User: A loop tyrosine sits at the heart of this site on the bacterial molybdopterin synthase catalytic subunit. How does my 64-residue minibinder meet it?

Target: MRPYHQNETGDVYQIVQDAIQLDKLARQVSQPEDGAIVTFAGIVRNNTQGRRTLYLEYEGYETMALRKMSEIGATIKQKWAVNQVGIVHRLGRLEIGETSVGIVITSAHRRIAFEACHFAIDTLKKIVPIWKKEFFEDGEVWIEGDFTQLPTS

Starting binder: VSDREFRDPEILFLMLAAAYKAELDRARARAEELLASGRMSPEYAENVLRNVAADEEELRRQLQ

The predicted pose of the binder on its target:
Amino acid sequence: MRPYHQNETGDVYQIVQDAIQLDKLARQVSQPEDGAIVTFAGIVRNNTQGRRTLYLEYEGYETMALRKMSEIGATIKQKWAVNQVGIVHRLGRLEIGETSVGIVITSAHRRIAFEACHFAIDTLKKIVPIWKKEFFEDGEVWIEGDFTQLPTS
Amino acid sequence: VSDREFRDPEILFLMLAAAYKAELDRARARAEELLASGRMSPEYAENVLRNVAADEEELRRQLQ
């Protein structure tokens, strides 16, 4: 039962079942010394590899996911002089156009916020144990782990 | 009935622990399913299963 993680620096890591409020997250983590806020929203698309998608369902190992999101934030703080990190992922059923993952990076200046945000989403897809089930218009159902979608020959 | 259960600290703790155990069971089952179907690498599956086992052990310790 860990619905909300906030570390000593005020960084925020969440797993939610309801719509992601990305602007609210950005305001939550912003500090007076920040001169830049960079956000990323992962949005559900209407197709995958030529098949039309009806909706997605996300499932995750929440305890491990929160630990891994916190690890991402800690790594970011080691590599860049950013101020605050916010990462939120939604689970459950998502419709086309809904936001599945939100990332907020705040910093004094923009360049490091962009670099950190790019690292955050790339790393999240590799190490955070959240899996999607994709339901297609033609009746196919795929199960795909964002963490493990590396091409194999 | 559930109101009385929430007022007893020991019963509330056991209910929360049971819900957490269910999360761990789901994570184990999903990792095993995805590994068997080739949709999760053995390395990633091993990492997930190791984390499940560690969390189960911690839960067991807390229930003592």

Model: The binder's two helices surround that residue, target Tyr61, with Leu24, Ala27, Val48, Asn51, Val52 and Asp55. All structures and binding effects here are computed, not measured. Each step modifies the current lead, the best binder so far.

User: Does Tyr44→Asp with Val52→Ile favour binding or disfavour it?

Model: It strongly disfavours predicted binding, leaving no reliable pose. In the binder's second helix, Tyr44 rests against target Pro129 and Phe147, and Val52 against target Tyr61. Aspartate probably suits that nonpolar patch poorly, though either replacement could be responsible.

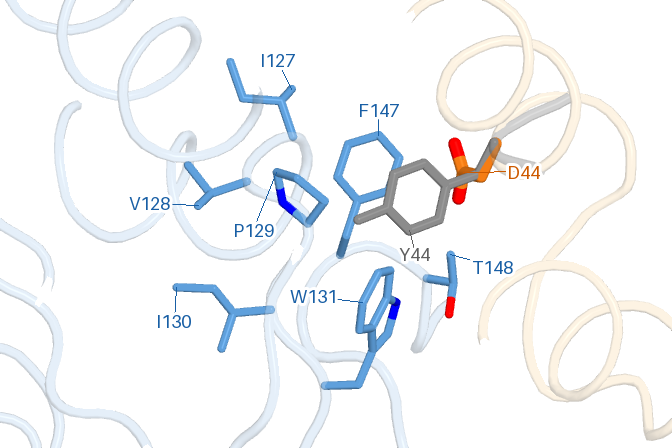
Tyr44→Asp overlaid on the lead's pose near target Pro129 and Phe147, with the old side chain gray, the new orange and target residues blue. These views use one predicted model apiece and draw its polar contacts as dashes; a bond that most other predictions lack is treated as absent in the text.

User: How does binding shift, if at all, with Leu34→Val and Asp55→Leu?

Model: Sharply downward in the prediction, with no dependable pose. Binder Leu34 covers target Trp131 and Ile143, while binder Asp55 hydrogen-bonds to target Tyr61 and forms a salt bridge with Arg67. Leucine can make neither polar link, which may contribute.

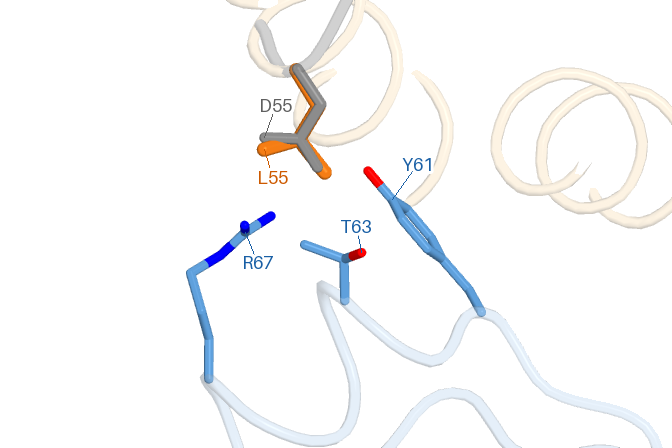
Asp55→Leu overlaid near target Tyr61 and Arg67.

User: Say whether Asn51→Ile raises binding.

Model: It doesn't; predicted binding falls steeply, and placement becomes uncertain. Binder Asn51 lies against target Tyr61 and Met64 and hydrogen-bonds to Arg67. A branched, nonpolar side chain seems ill suited beside that charge.

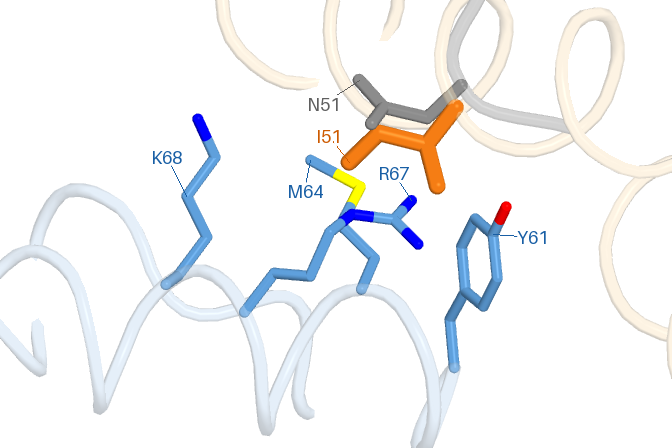
Asn51→Ile overlaid near target Met64 and Arg67.

User: True or false: Arg39→Ala changes binding very little.

Model: False; predicted binding improves, making this the current lead. In the binder's loop, Arg39 leans on target Ile143 and hydrogen-bonds to its backbone, whereas alanine only grazes it. Those lost contacts don't explain the gain.

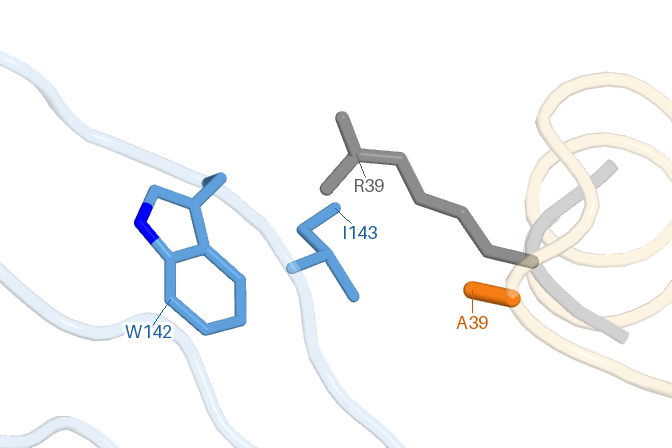
Arg39→Ala beside target Trp142 and Ile143.

User: Do Glu23→Tyr, Met40→Val, Tyr44→Leu and Val52→Tyr favour binding or disfavour it?

Model: They heavily disfavour it, and no clear pose is predicted. In the current lead, Glu23 hydrogen-bonds to target Glu62 and Thr63, Met40 touches target Trp131, and Tyr44 now bonds to target Val128's backbone. Bulky tyrosines might disrupt the fit around target Tyr61, but no replacement is isolated.

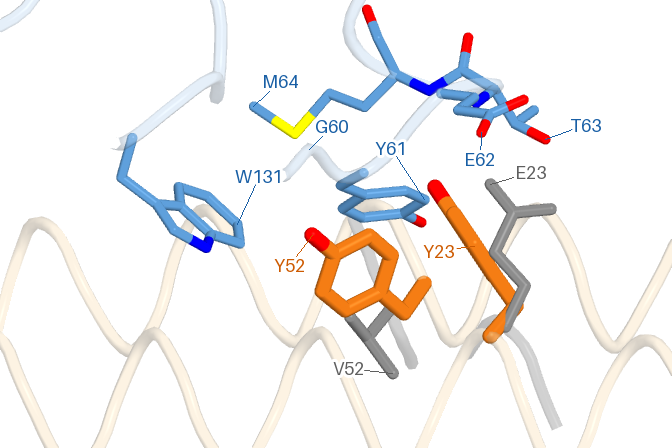
Glu23→Tyr and Val52→Tyr overlaid near target Tyr61, Glu62 and Thr63.

User: Which way does binding move with Glu23→Asp, Ala27→Glu, Leu34→Ala and Tyr44→Arg?

Model: Far downward, as modelled, without a trustworthy pose. Binder Asp23 may be too short to reach the target backbone, and binder Glu27 would put a charge where alanine meets target Tyr61. Both explanations are tentative.

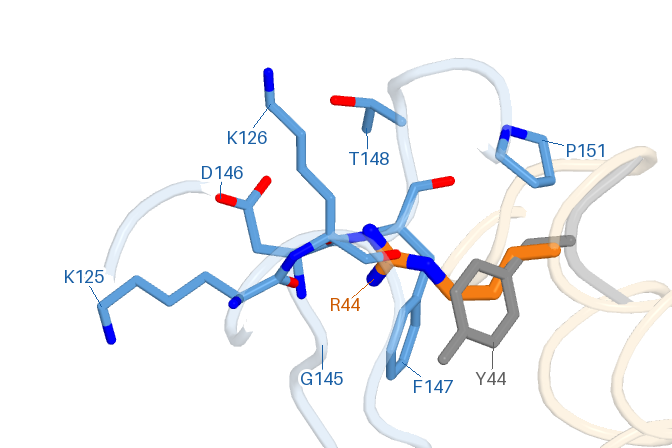
Tyr44→Arg overlaid near target Lys126 and Phe147.

User: Say whether Tyr44→Met, Asn47→Val, Val52→Tyr and Asp55→Val raise binding.

Model: They don't; computed binding drops greatly, with no settled pose. Binder Asn47 only brushes target Met64, so likelier costs are losing the binder's Tyr44 and Asp55 hydrogen bonds, or crowding target Tyr61.

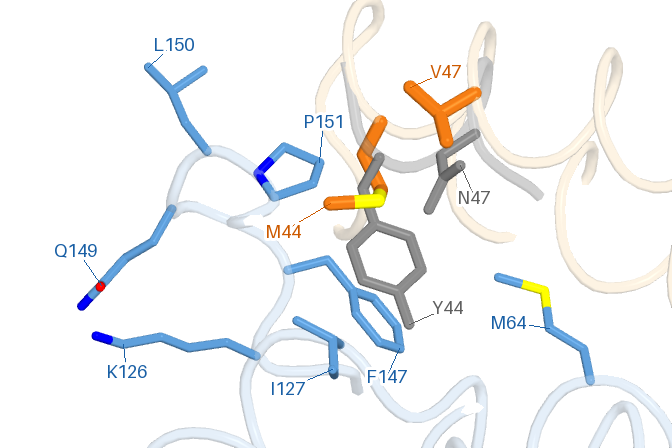
Tyr44→Met and Asn47→Val overlaid near target Met64, Ile127 and Phe147.

User: True or false: Asn47→Asp with Asn51→Tyr makes little difference.

Model: False; predicted binding deteriorates. Binder Asp47 gains a salt bridge to target Lys68, while binder Tyr51 lies against target Tyr61, Met64 and Arg67 but loses asparagine's hydrogen bond to that arginine. The loss may outweigh the new bridge.

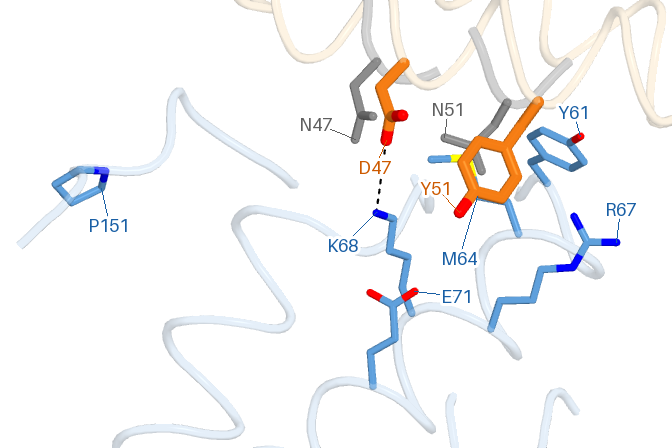
Asn47→Asp and Asn51→Tyr beside target Arg67 and Lys68.

User: Do Ala27→Leu, Ala39→Asp, Ser41→Asp and Asn51→Glu help binding or hinder it?

Model: They hinder predicted binding. Binder Leu27 adds contacts with target Met64, Pro129 and Trp131, binder Asp41 reaches target Thr148, and binder Glu51 pairs with target Lys68. However, the pose shifts, and target Tyr61 loses its packing with binder Leu24 and Val52 and its hydrogen bond to Asp55. The larger Leu27 may wedge them apart.

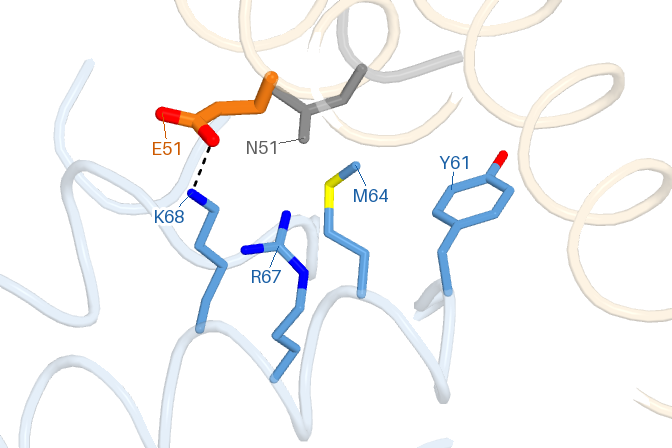
Asn51→Glu beside target Met64 and Lys68.

User: How does binding respond to Glu33→Arg, Ala39→Leu, Tyr44→Asn and Asp55→Ala?

Model: It is predicted to plunge, leaving the pose unresolved. Binder positions 33 and 39 have little target contact, so suspicion falls on removing the binder's Tyr44 ring and Asp55's links to target Tyr61 and Arg67.

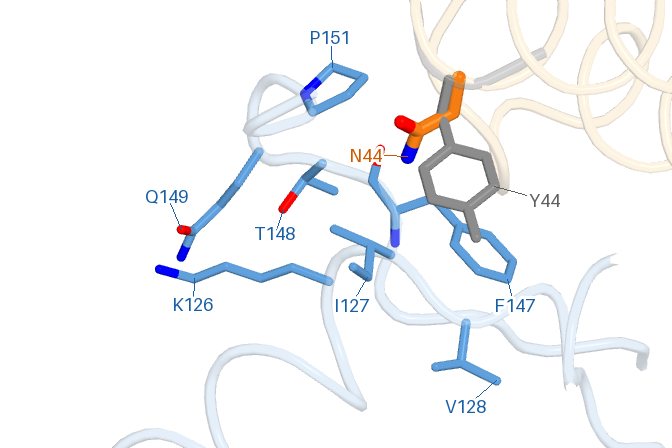
Tyr44→Asn overlaid near target Val128 and Phe147.

User: Say whether Tyr44→Phe with Asn51→Glu raises binding.

Model: It does in the prediction, and both join Ala39 in the current lead. Binder Phe44 trades the hydrogen bond to target Val128 for nonpolar contact with Ile127 and Pro129. Binder Glu51 keeps its backbone bond to target Tyr61 and forms salt bridges with both Arg67 and Lys68. Each looks chemically well matched, but this step cannot divide the credit.

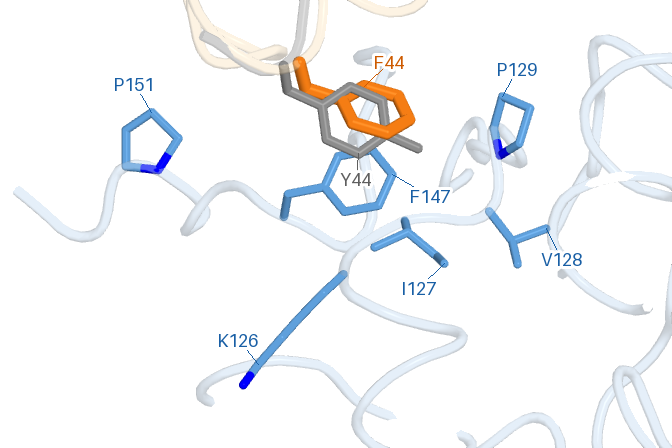
Tyr44→Phe beside target Ile127 and Pro129.

User: True or false: Glu23→Trp, Ser41→Thr, Phe44→Arg and Val48→Met hardly alter binding.

Model: False; modelled binding deteriorates severely, and no convincing pose emerges. The binder loses Glu23's hydrogen-bonding carboxylate, brings a charge toward target Ile127 and Pro129, and lengthens a side chain touching target Tyr61. Any of these could hurt.

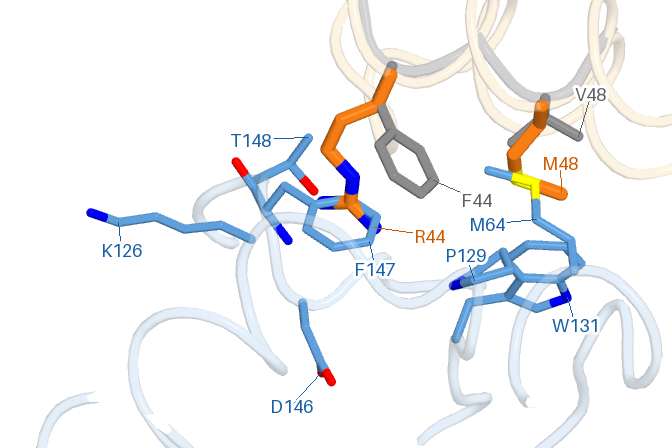
Phe44→Arg and Val48→Met overlaid near target Met64, Pro129 and Trp131.

User: Does Met40→Gln with Asp55→Tyr favour binding or disfavour it?

Model: It greatly disfavours expected binding, with no reliable placement. Glutamine makes the binder's contact with target Trp131 more polar, and tyrosine cannot form the salt bridge to target Arg67. Both are plausible costs.

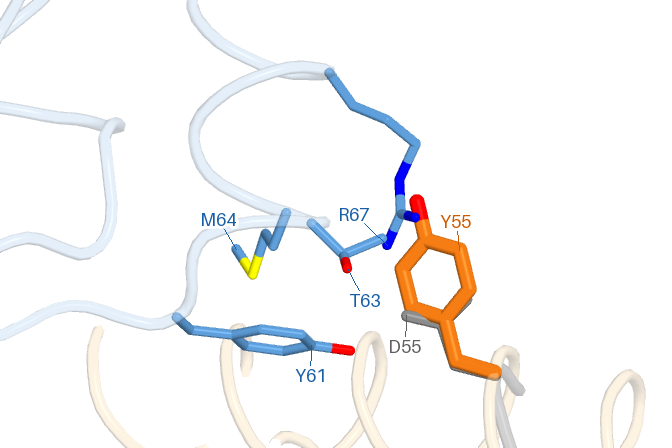
Asp55→Tyr overlaid near target Tyr61 and Arg67.

User: How does binding shift with Tyr20→Gln, Ala39→Met, Met40→Gln and Val48→His?

Model: Steeply downward, by prediction, and the pose is uncertain. Binder Tyr20, Met40 and Val48 sit against target Thr63, Trp131 and Tyr61 respectively. More polar side chains may weaken that packing.

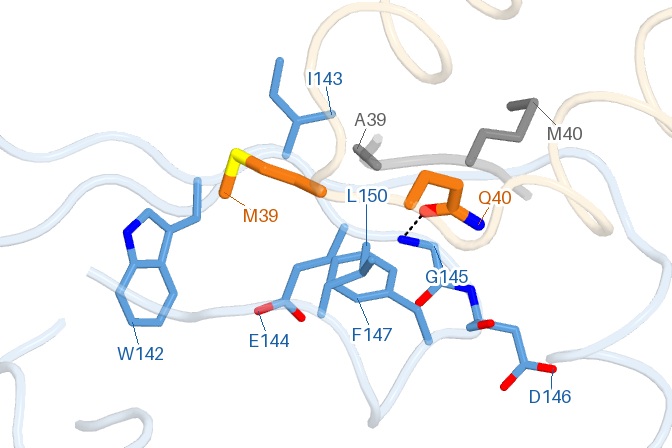
Ala39→Met and Met40→Gln near target Trp142 and Ile143.

User: Say whether Arg30→Lys raises binding.

Model: It doesn't; predicted binding is about flat, so the current lead keeps Arg30. From the binder's first helix, either residue pairs with target Glu59 and lies against Trp131, suggesting that a long, positive side chain suffices.

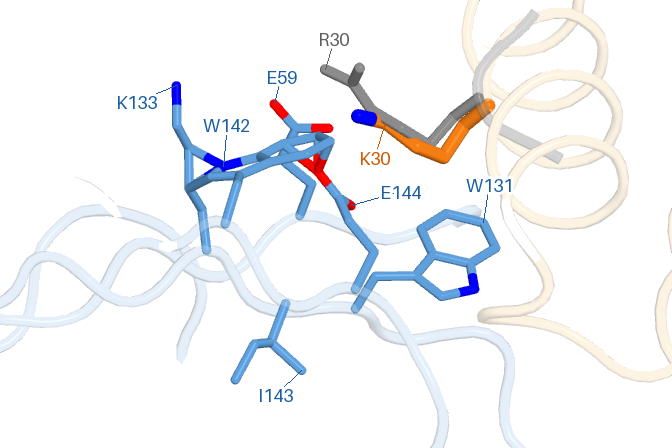
Arg30→Lys beside target Glu59 and Trp131.

User: True or false: Phe13→His, Glu23→Gln, Val52→Leu and Ala54→Glu change binding very little.

Model: False; computed binding improves, and all four enter the current lead. Binder Gln23 keeps the hydrogen bonds to target Glu62 and Thr63 and now nestles against Glu62, perhaps because charge repulsion is relieved. Binder Leu52 preserves the contacts with target Tyr61, while binder His13 and Glu54 make no lasting contact. No single replacement can claim the gain.

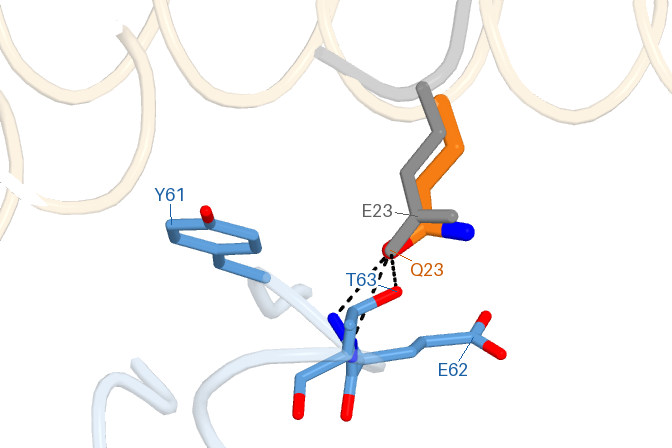
Glu23→Gln beside target Glu62 and Thr63.

User: Which design is best overall?

Model: The one from that step, predicted to bind far better than the start. It carries Phe13→His, Glu23→Gln, Arg39→Ala, Tyr44→Phe, Asn51→Glu, Val52→Leu and Ala54→Glu.

Final binder: VSDREFRDPEILHLMLAAAYKAQLDRARARAEELLASGAMSPEFAENVLRELAEDEEELRRQLQ

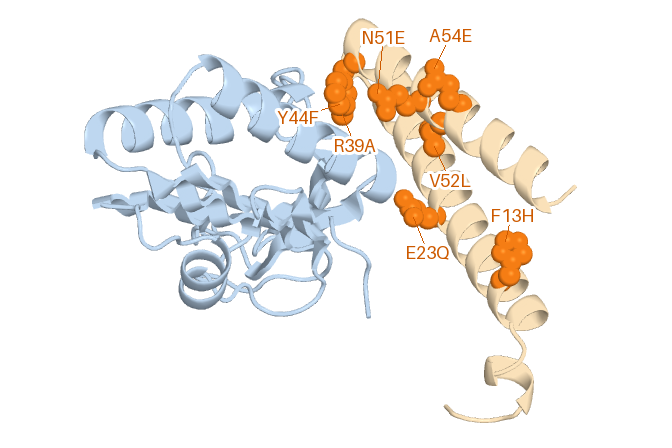
The final complex, with the target pale blue, the binder pale orange and side chains differing from the start as orange spheres.

User: What does this target want from a binder?

Model: The predictions favour a nonpolar cradle for target Tyr61, built from binder Leu24, Ala27, Val48 and Leu52. Beside it, they favour acidic binder residues at 51 and 55, facing target Arg67 and Lys68. Binder Gln23 supplies hydrogen bonds to target Glu62 and Thr63, with binder Tyr20 alongside, and arginine or lysine at binder 30 complements target Glu59. Binder Leu34 and Met40 cover target Trp131, while an aromatic ring at binder 44 suits target Ile127, Pro129 and Phe147.

The clearest thing to avoid is isoleucine at binder 51. Designs that lose Asp55, Met40 or the ring at 44, or enlarge Ala27 or Val48, are also predicted to fare worse, though those replacements always come with others.